Mutating a nanobody against a DUF2187 domain-containing protein

The target was a DUF2187 domain-containing protein, or possibly one domain of it: MPKLKVGDMVEIQDRAGAEQYTTEGQHCLVIETGTVFMNGDGQFLQTLRLQDPCGDEFFILSRQVKLIKNGGMNK

The starting binder was a 126-residue nanobody: QVQLQESGGGLVMTGGSLRLSCAVSGRTRSVFAAAWFRQAPGKEREFVSGMLVQQEIGYSADSVKDRFTISRDKTKNTVYLQMNSLKPEDTAVYYCAALTRPLDGLLVEPELYDYWGQGTQVTVSS

A model of the two together, with the target as the first chain:
């Protein structure tokens, strides 16, 4: 799975943990990314801060979304 | 801005249980991860248990994974540490920590977290 970057547009595939903020099918902008290793043995999670069309922000894991448009704002 | 306040510490006998609470206030929507650390006198601060708050995906240190459980209450903006089968070695000041932005790092590293509580003392007597 390609790494997501700031500026990408994504669609929510799985809202688990973010049920108060979004629904499956919603298009959101990636505004911040990070990678957290849970225990140091190679298990890691790419984490995202997303912005919905109303400007509200929430966190989700990259595995819960799919890329729908590259942002083109690399670096 | 996020503020953290621990509670629930105290004196307990070996084999007993305690539940620590971490009340989170301020911009609580910004909290991405929370963790409990502990520090015994003369030792470095040690990771105990942590979670990705929204997804409730948790990880505990091997030394406590069978006995300690991290959880949270969405309605109270509170993170808990349930400590069972307590041992004298668990005696320490327990700190709650929060991460408010996605960063590259290890959940077990104290440097990952940008907000900290003041700590609550847990003492386990023989």
């Amino acid at each position: 799975m390609p790494k997501l970057k700031v500026g990408d547009m994504v669609e929510i595939q799985d809202r688990a943990g973010a049920e108060q903020y979004t629904t499956e099918g919603q298009h959101c902008l990636v505004i911040e990314t990070g990678t957290v290793f849970m225990n140091g043995d190679g298990q890691f999670l790419q984490t995202l801060r997303l912005q919905d069309p109303c400007g509200d922000e929430f966190f989700i894991l990259s595995r819960q979304v799919k890329l729908i448009k590259n942002g083109g704002m690399n670096k | 801005q996020v503020q953290l306040q621990e509670s629930g510490g105290g004196l307990v006998m070996t084999g007993g249980s305690l539940r620590l609470s971490c009340a989170v206030s301020g911009r609580t929507r910004s909290v991405f991860a929370a963790a409990w650390f502990r520090q015994a006198p003369g030792k470095e601060r040690e990771f105990v248990s942590g979670m990705l708050v929204q997804q409730e995906i948790g990880y505990s240190a091997d030394s406590v994974k069978d006995r300690f459980t991290i959880s949270r209450d969405k309605t109270k903006n509170t993170v808990y540490l349930q400590m069972n089968s307590l041992k004298p070695e668990d005696t320490a000041v327990y700190y709650c920590a929060a991460l408010t932005r996605p960063l590259d790092g290890l959940l077990v590293e104290p440097e990952l977290y940008d907000y900290w509580g003041q700590g609550t003392q847990v003492t386990v007597s023989s």

The site lay mainly on target strands containing E32 to F37, L45 to R49 and E57 to L61, with loop residues such as G17, Y21, M38 and N39 around them. The binder's CDR3 ran alongside target T35 to F37, hydrogen bonding backbone to backbone. CDR1 lay against target Y21, V36, T47 and F59, and CDR2 reached target G17, M38, L45 and L61. Residues are numbered sequentially along each chain, not by an antibody scheme.

All structures were computed, and every gain or loss reflects how a structure prediction model rated the variant's interface, not a measurement. Each trial mutated the parent sequence, meaning the best design up to that point, and was compared with it.

Trial 1 combined V31F in CDR1 with V108S in CDR3. The valines had only grazed target F59 and M38, respectively. The variant scored about level with the parent sequence and was not kept. Binder S108 hydrogen bonded to target N39, while F31 found no lasting partner. The pose shifted, with binder F32 and Q54 reaching target L61 as binder R29 left target Y21, so the new contacts may simply have offset the lost ones.

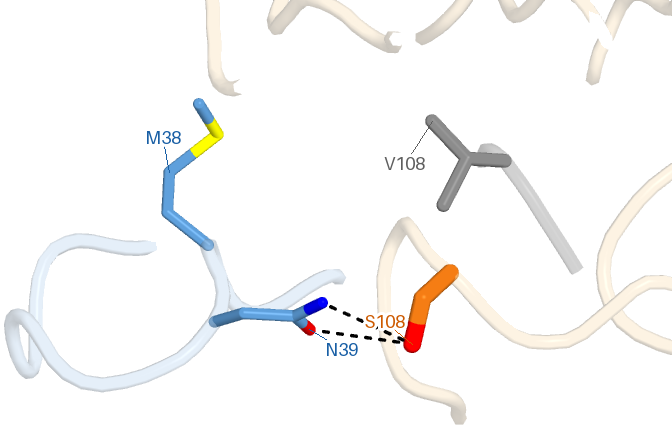
V108S beside target M38 and N39, with the old side chain in gray, the new one in orange and target residues in blue. The close-ups each come from a single predicted structure, whose polar contacts are dashed; a bond that most other predictions lack is treated as absent in the text.

Trial 2 made Q55L in CDR2, where the glutamine had rested against target L61. The result was a large predicted gain, and this became the parent sequence. The leucine lay against target G17, I60 and L61. Binder Q54 gained a hydrogen bond to the backbone of target G17 and binder I57 met target L45, although the salt bridge from binder K74 to target E19 disappeared. Leucine probably suited this nonpolar patch because it could bury itself without leaving an amide short of partners.

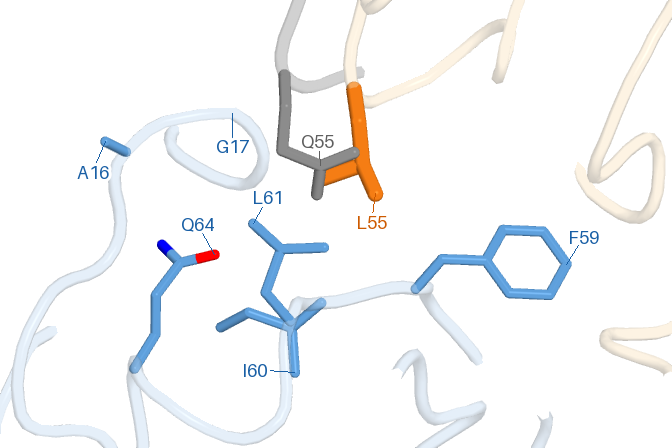
Q55L among target G17, F59, I60 and L61.

Trial 3 tested L103S, at a CDR3 leucine that had brushed target G34, T35 and V36. It scored below the parent sequence and was dropped. The serine made a main-chain hydrogen bond with target T35, but binder T100 lost its backbone bond to target R49, and binder F32 and I57 parted from target V36 and L45. The leucine's bulk may have helped seat the loop despite its light contact.

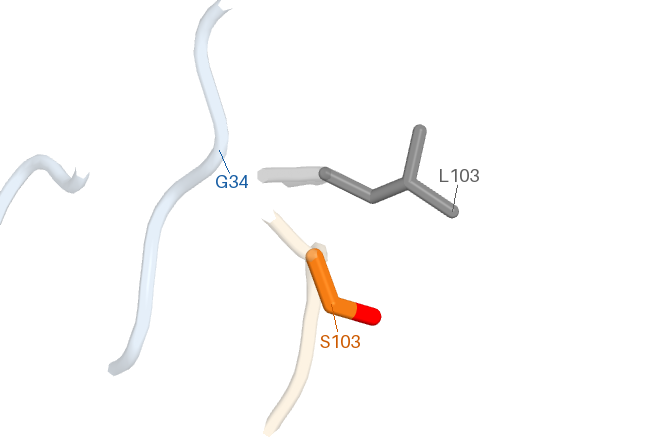
L103S near target G34.

Trial 4 paired L52A in CDR2 with G105A in CDR3. Binder L52 had lightly touched target L45 and T47, and G105 had made backbone hydrogen bonds with target T35 and F37. A large predicted loss followed, and neither mutation was retained. Binder A52 had no stable contact, A105 only skimmed its former partners, and binder Q54 and L55 lost their hold on target G17. Lost nonpolar bulk and disturbed strand pairing could each have contributed.

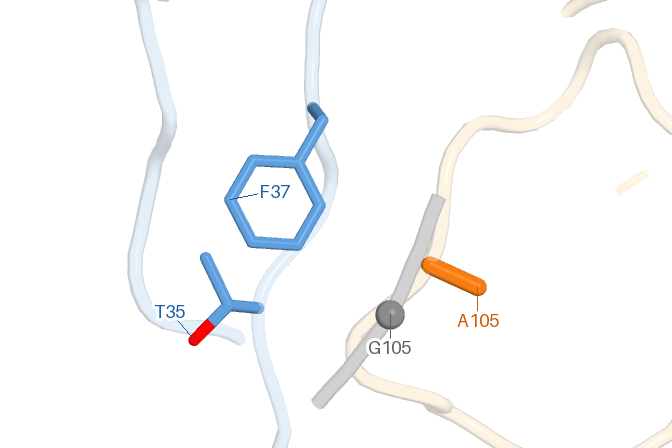
G105A next to target T35 and F37.

Trial 5 changed that strand-pairing glycine alone, with G105R. The variant fell below the parent sequence and was set aside. The arginine kept the backbone bond to target T35, but neither it nor binder L107 still bonded to target F37. A side chain here seemed to loosen one end of the pairing.

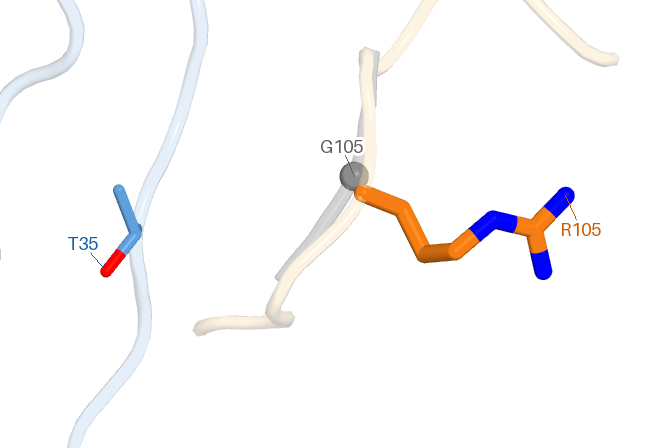
G105R next to target T35.

Trial 6 tried G105M, putting an uncharged side chain on the same residue between target T35 and F37. This was a predicted loss, so the glycine stayed. The backbone bonds to both target residues survived, and the contacts therefore did not explain the result. Glycine may fit the tight space or the local backbone angles better than any of the replacements did.

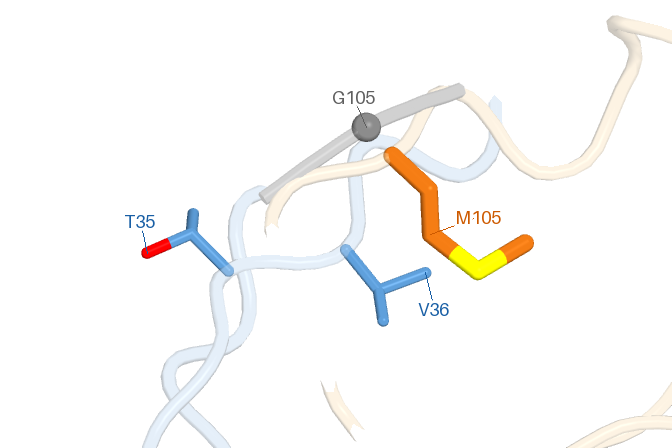
M105 of the G105M variant beside target T35 and V36.

Trial 7 introduced L106Y, where the CDR3 leucine had leaned on target F37. It scored below the parent sequence and was discarded. The tyrosine touched both target F37 and N39, but binder I57 came away from target L45. The larger ring may have extended its own reach at the cost of the fit nearby.

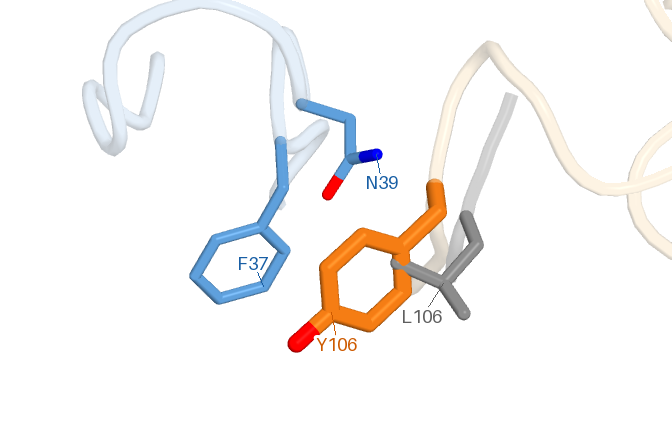
L106Y with target F37 and N39.

Trial 8 brought together L99R and V108L, at CDR3 positions with no persistent target contact in the parent sequence. The pair scored above it, and both were carried forward. Neither new side chain engaged the target. However, binder L103 gained a backbone bond with target T35, and both it and binder L52 now packed against target V36, which binder F32 left. An indirect effect on loop shape seemed likely, though neither mutation could be credited alone.

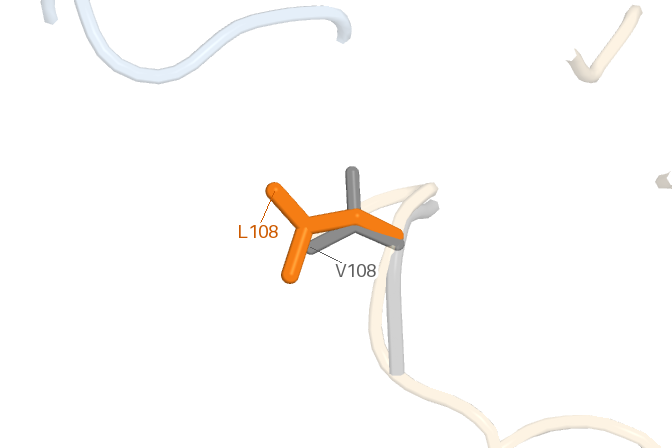
V108L, with no target residue near enough to be drawn.

Trial 9 made F32I in CDR1, where the ring had lain across target T47 and F59. The predicted loss was large, and the phenylalanine was kept. The isoleucine reached only target F59. In CDR2, binder Q54 lost target Y21, and binder L55 lost target G17 and I60. A shorter, branched side chain probably could not span the same surface, allowing the neighboring loop to slip too.

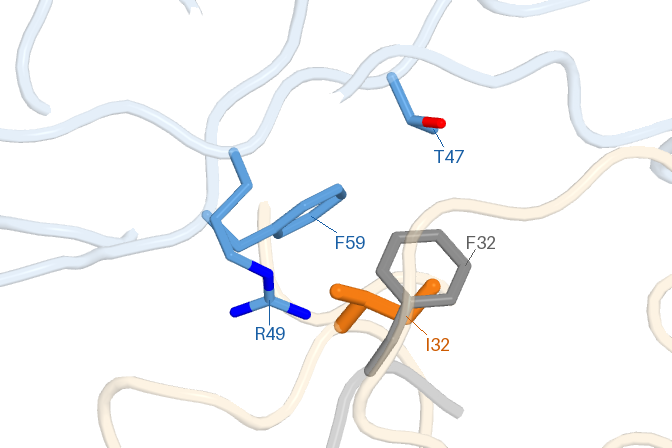
F32I facing target T47, R49 and F59.

Trial 10 tested S30P, at a CDR1 serine in glancing contact with target R49 and F59. It gave a predicted gain and joined the parent sequence. The proline itself only brushed target Y21 and F59, but the adjacent binder R29 formed a salt bridge with target E57. Proline restricts the backbone, and may have held CDR1 in a shape that presented the arginine well.

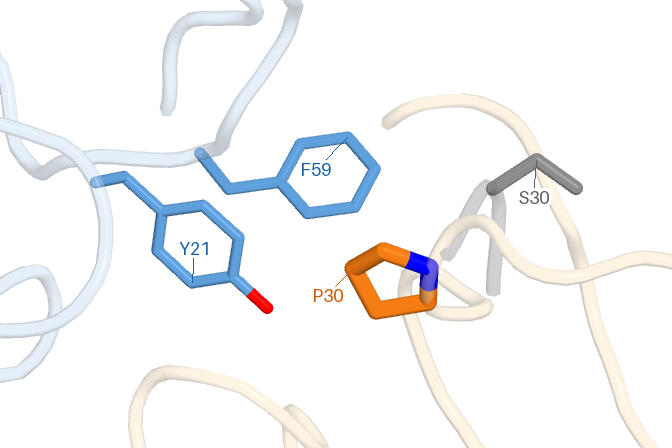
S30P near target Y21 and F59, with the old binder laid onto the new pose.

Trial 11 made L112E, at a CDR3 leucine that had no regular contact with the target. The variant came in below the parent sequence and was not adopted. The glutamate made no lasting contact either. Binder L52 and L103 lost target V36, which binder F32 regained, and binder Y59 lost target N39. The leucine may have supported CDR3 from within the nanobody, a role poorly suited to a charge.

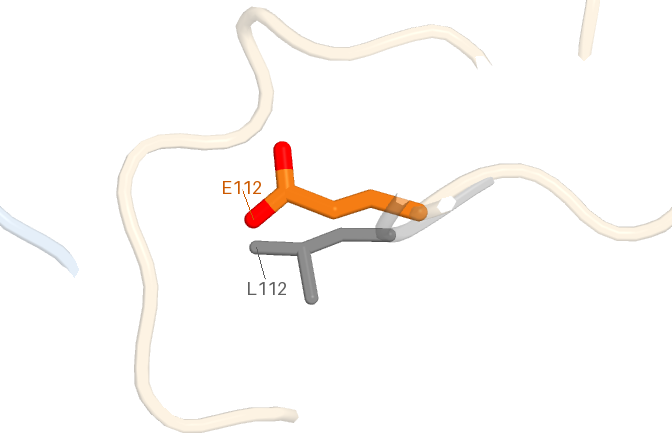
L112E, with no target residue close enough to appear.

Trial 12 combined the reversion L55Q with G105E. Binder L55 had covered target G17, I60 and L61, and G105 had paired with target T35 and F37. The variant scored far below the parent sequence and was dropped. No reliable pose emerged, so its contacts could not be read. Earlier trials had favored leucine over glutamine at binder position 55 and glycine at 105, so both mutations may have contributed.

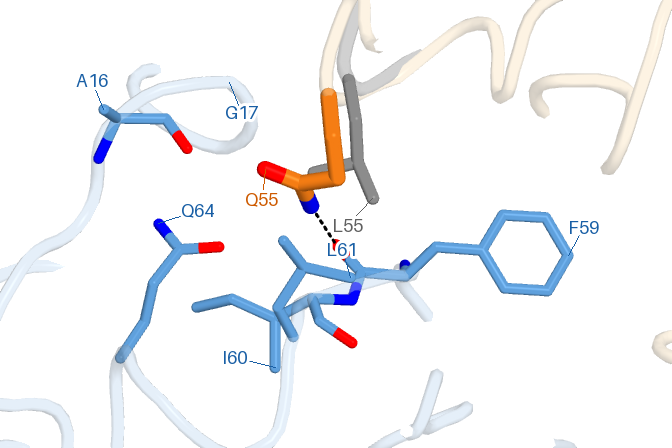
L55Q at target G17, F59, I60 and L61.

Trial 13 shortened an acidic CDR3 side chain with E109D, where the glutamate had held no steady target contact. There was essentially no predicted change, and the parent sequence stood. The aspartate also stayed off the target, and keeping the charge while removing one methylene apparently mattered little.

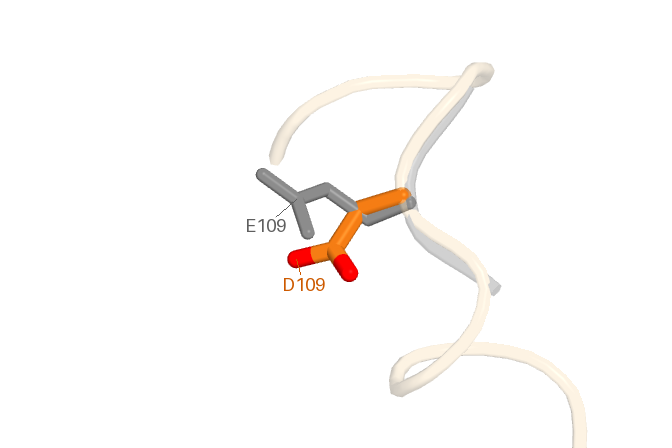
E109D, with no target residue within drawing range.

Trial 14 tried R101Y in CDR3, where the arginine had packed against target E32 and formed a salt bridge with it. The outcome was a predicted loss, so the arginine remained. The tyrosine lay against target R49 instead, while binder P102 lost target T33 and binder L103 lost target V36. A neutral ring could not replace the charge pair, which had probably helped anchor this stretch of loop.

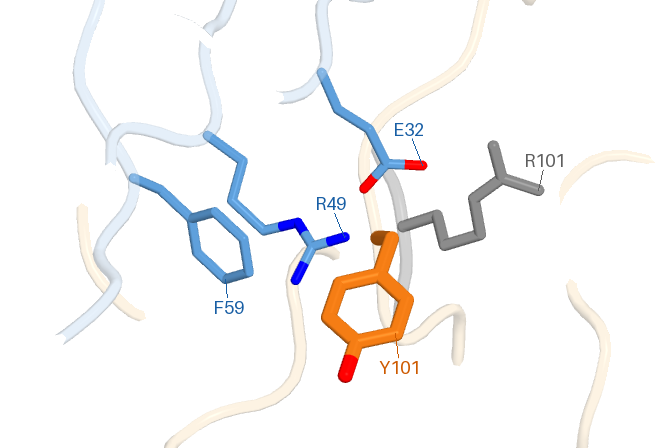
R101Y among target E32, R49 and F59.

Trial 15 made L52N, at the CDR2 leucine that by then sat against target V36 and M38. This scored far below the parent sequence and was not kept. The asparagine retained only target V36, and binder F32, I57 and Y59 lost target T47, L45 and M38, respectively. New CDR1 contacts with target E32 and R49 did not compensate. As with alanine earlier, a smaller, less hydrophobic residue probably left this nonpolar region poorly filled.

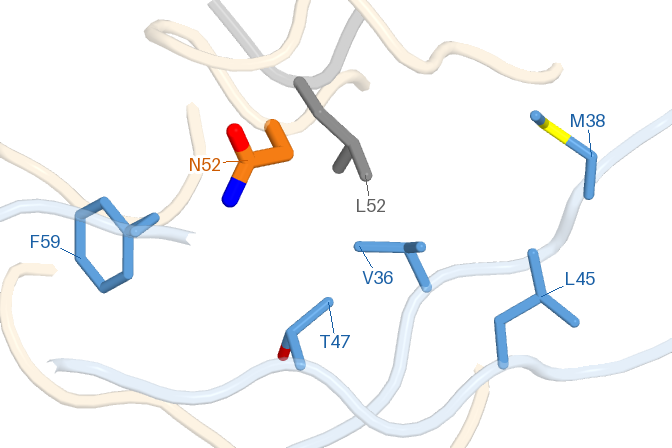
L52N surrounded by target V36, M38, L45, T47 and F59.

Trial 16 paired G58F in CDR2 with L107G in CDR3. Binder G58 had grazed target M38, while L107 had packed against target V36 and M38 and made a backbone bond with target F37. Together they gave a predicted loss, and both were discarded. Neither new residue held a contact, and binder L55 slipped off target G17 and L61. Removing the leucine was a plausible cause, but the added ring could also have displaced CDR2.

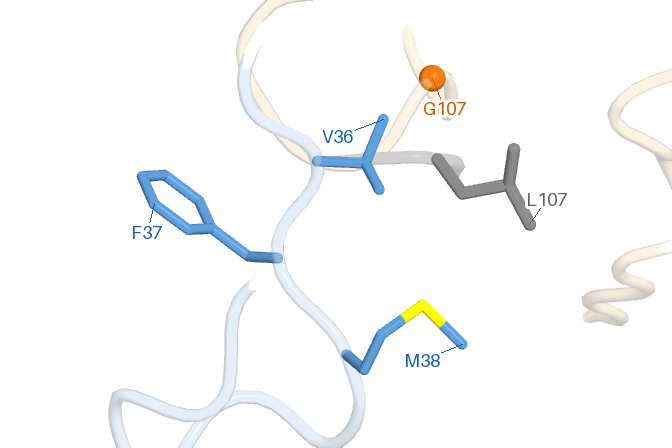
L107G opposite target V36, F37 and M38.

Trial 17 combined F32V with D104E. Binder F32 had covered target T47 and F59, and D104 in CDR3 had hydrogen bonded to the backbone of target T35. The predicted loss was large, leaving the parent sequence unchanged. The variant had no trustworthy pose. Losing the ring was consistent with the F32I result, although the longer acid might also have missed its hydrogen bond.

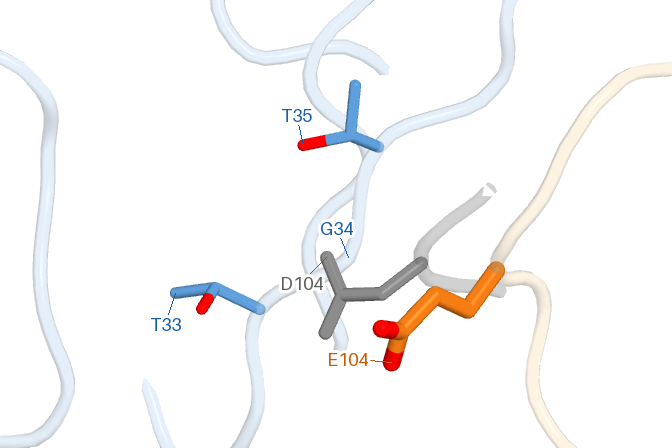
D104E alongside target T33, G34 and T35.

The best design overall came from trial 10 and carried S30P, Q55L, L99R and V108L. It scored far above the start, with a confidently predicted interface: QVQLQESGGGLVMTGGSLRLSCAVSGRTRPVFAAAWFRQAPGKEREFVSGMLVQLEIGYSADSVKDRFTISRDKTKNTVYLQMNSLKPEDTAVYYCAARTRPLDGLLLEPELYDYWGQGTQVTVSS

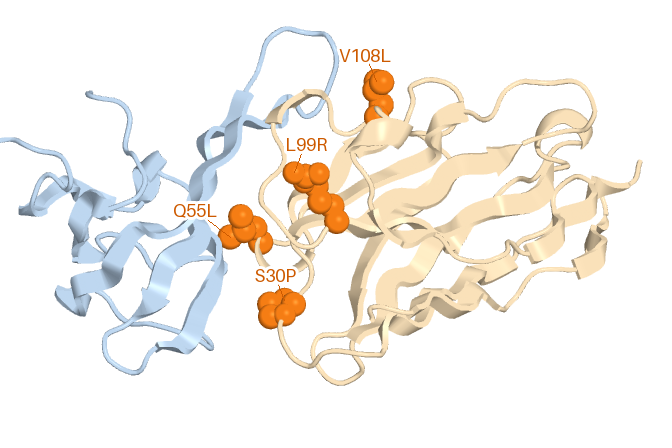
The whole final complex, with the target in pale blue, the binder in pale orange and side chains that differ from the start as orange spheres.

For this target, the predictions favored a CDR3 paired backbone to backbone with target T35 and F37, with glycine at binder position 105 and leucines at 103, 106 and 107, though 107 was never changed alone. Beside that strand they favored nonpolar bulk: binder F32 over target T47 and F59, binder L52 on target V36 and M38, and binder L55 against target G17, I60 and L61. At the edges they favored binder R101 opposite target E32, and a proline at binder position 30, which accompanied the salt bridge from binder R29 to target E57. The changes to avoid, by these predictions, were a side chain at binder position 105, smaller or more polar residues at 32, 52, 55 and 103, tyrosine at 101 or 106, and an acid at 112, even though that position made no steady contact with the target.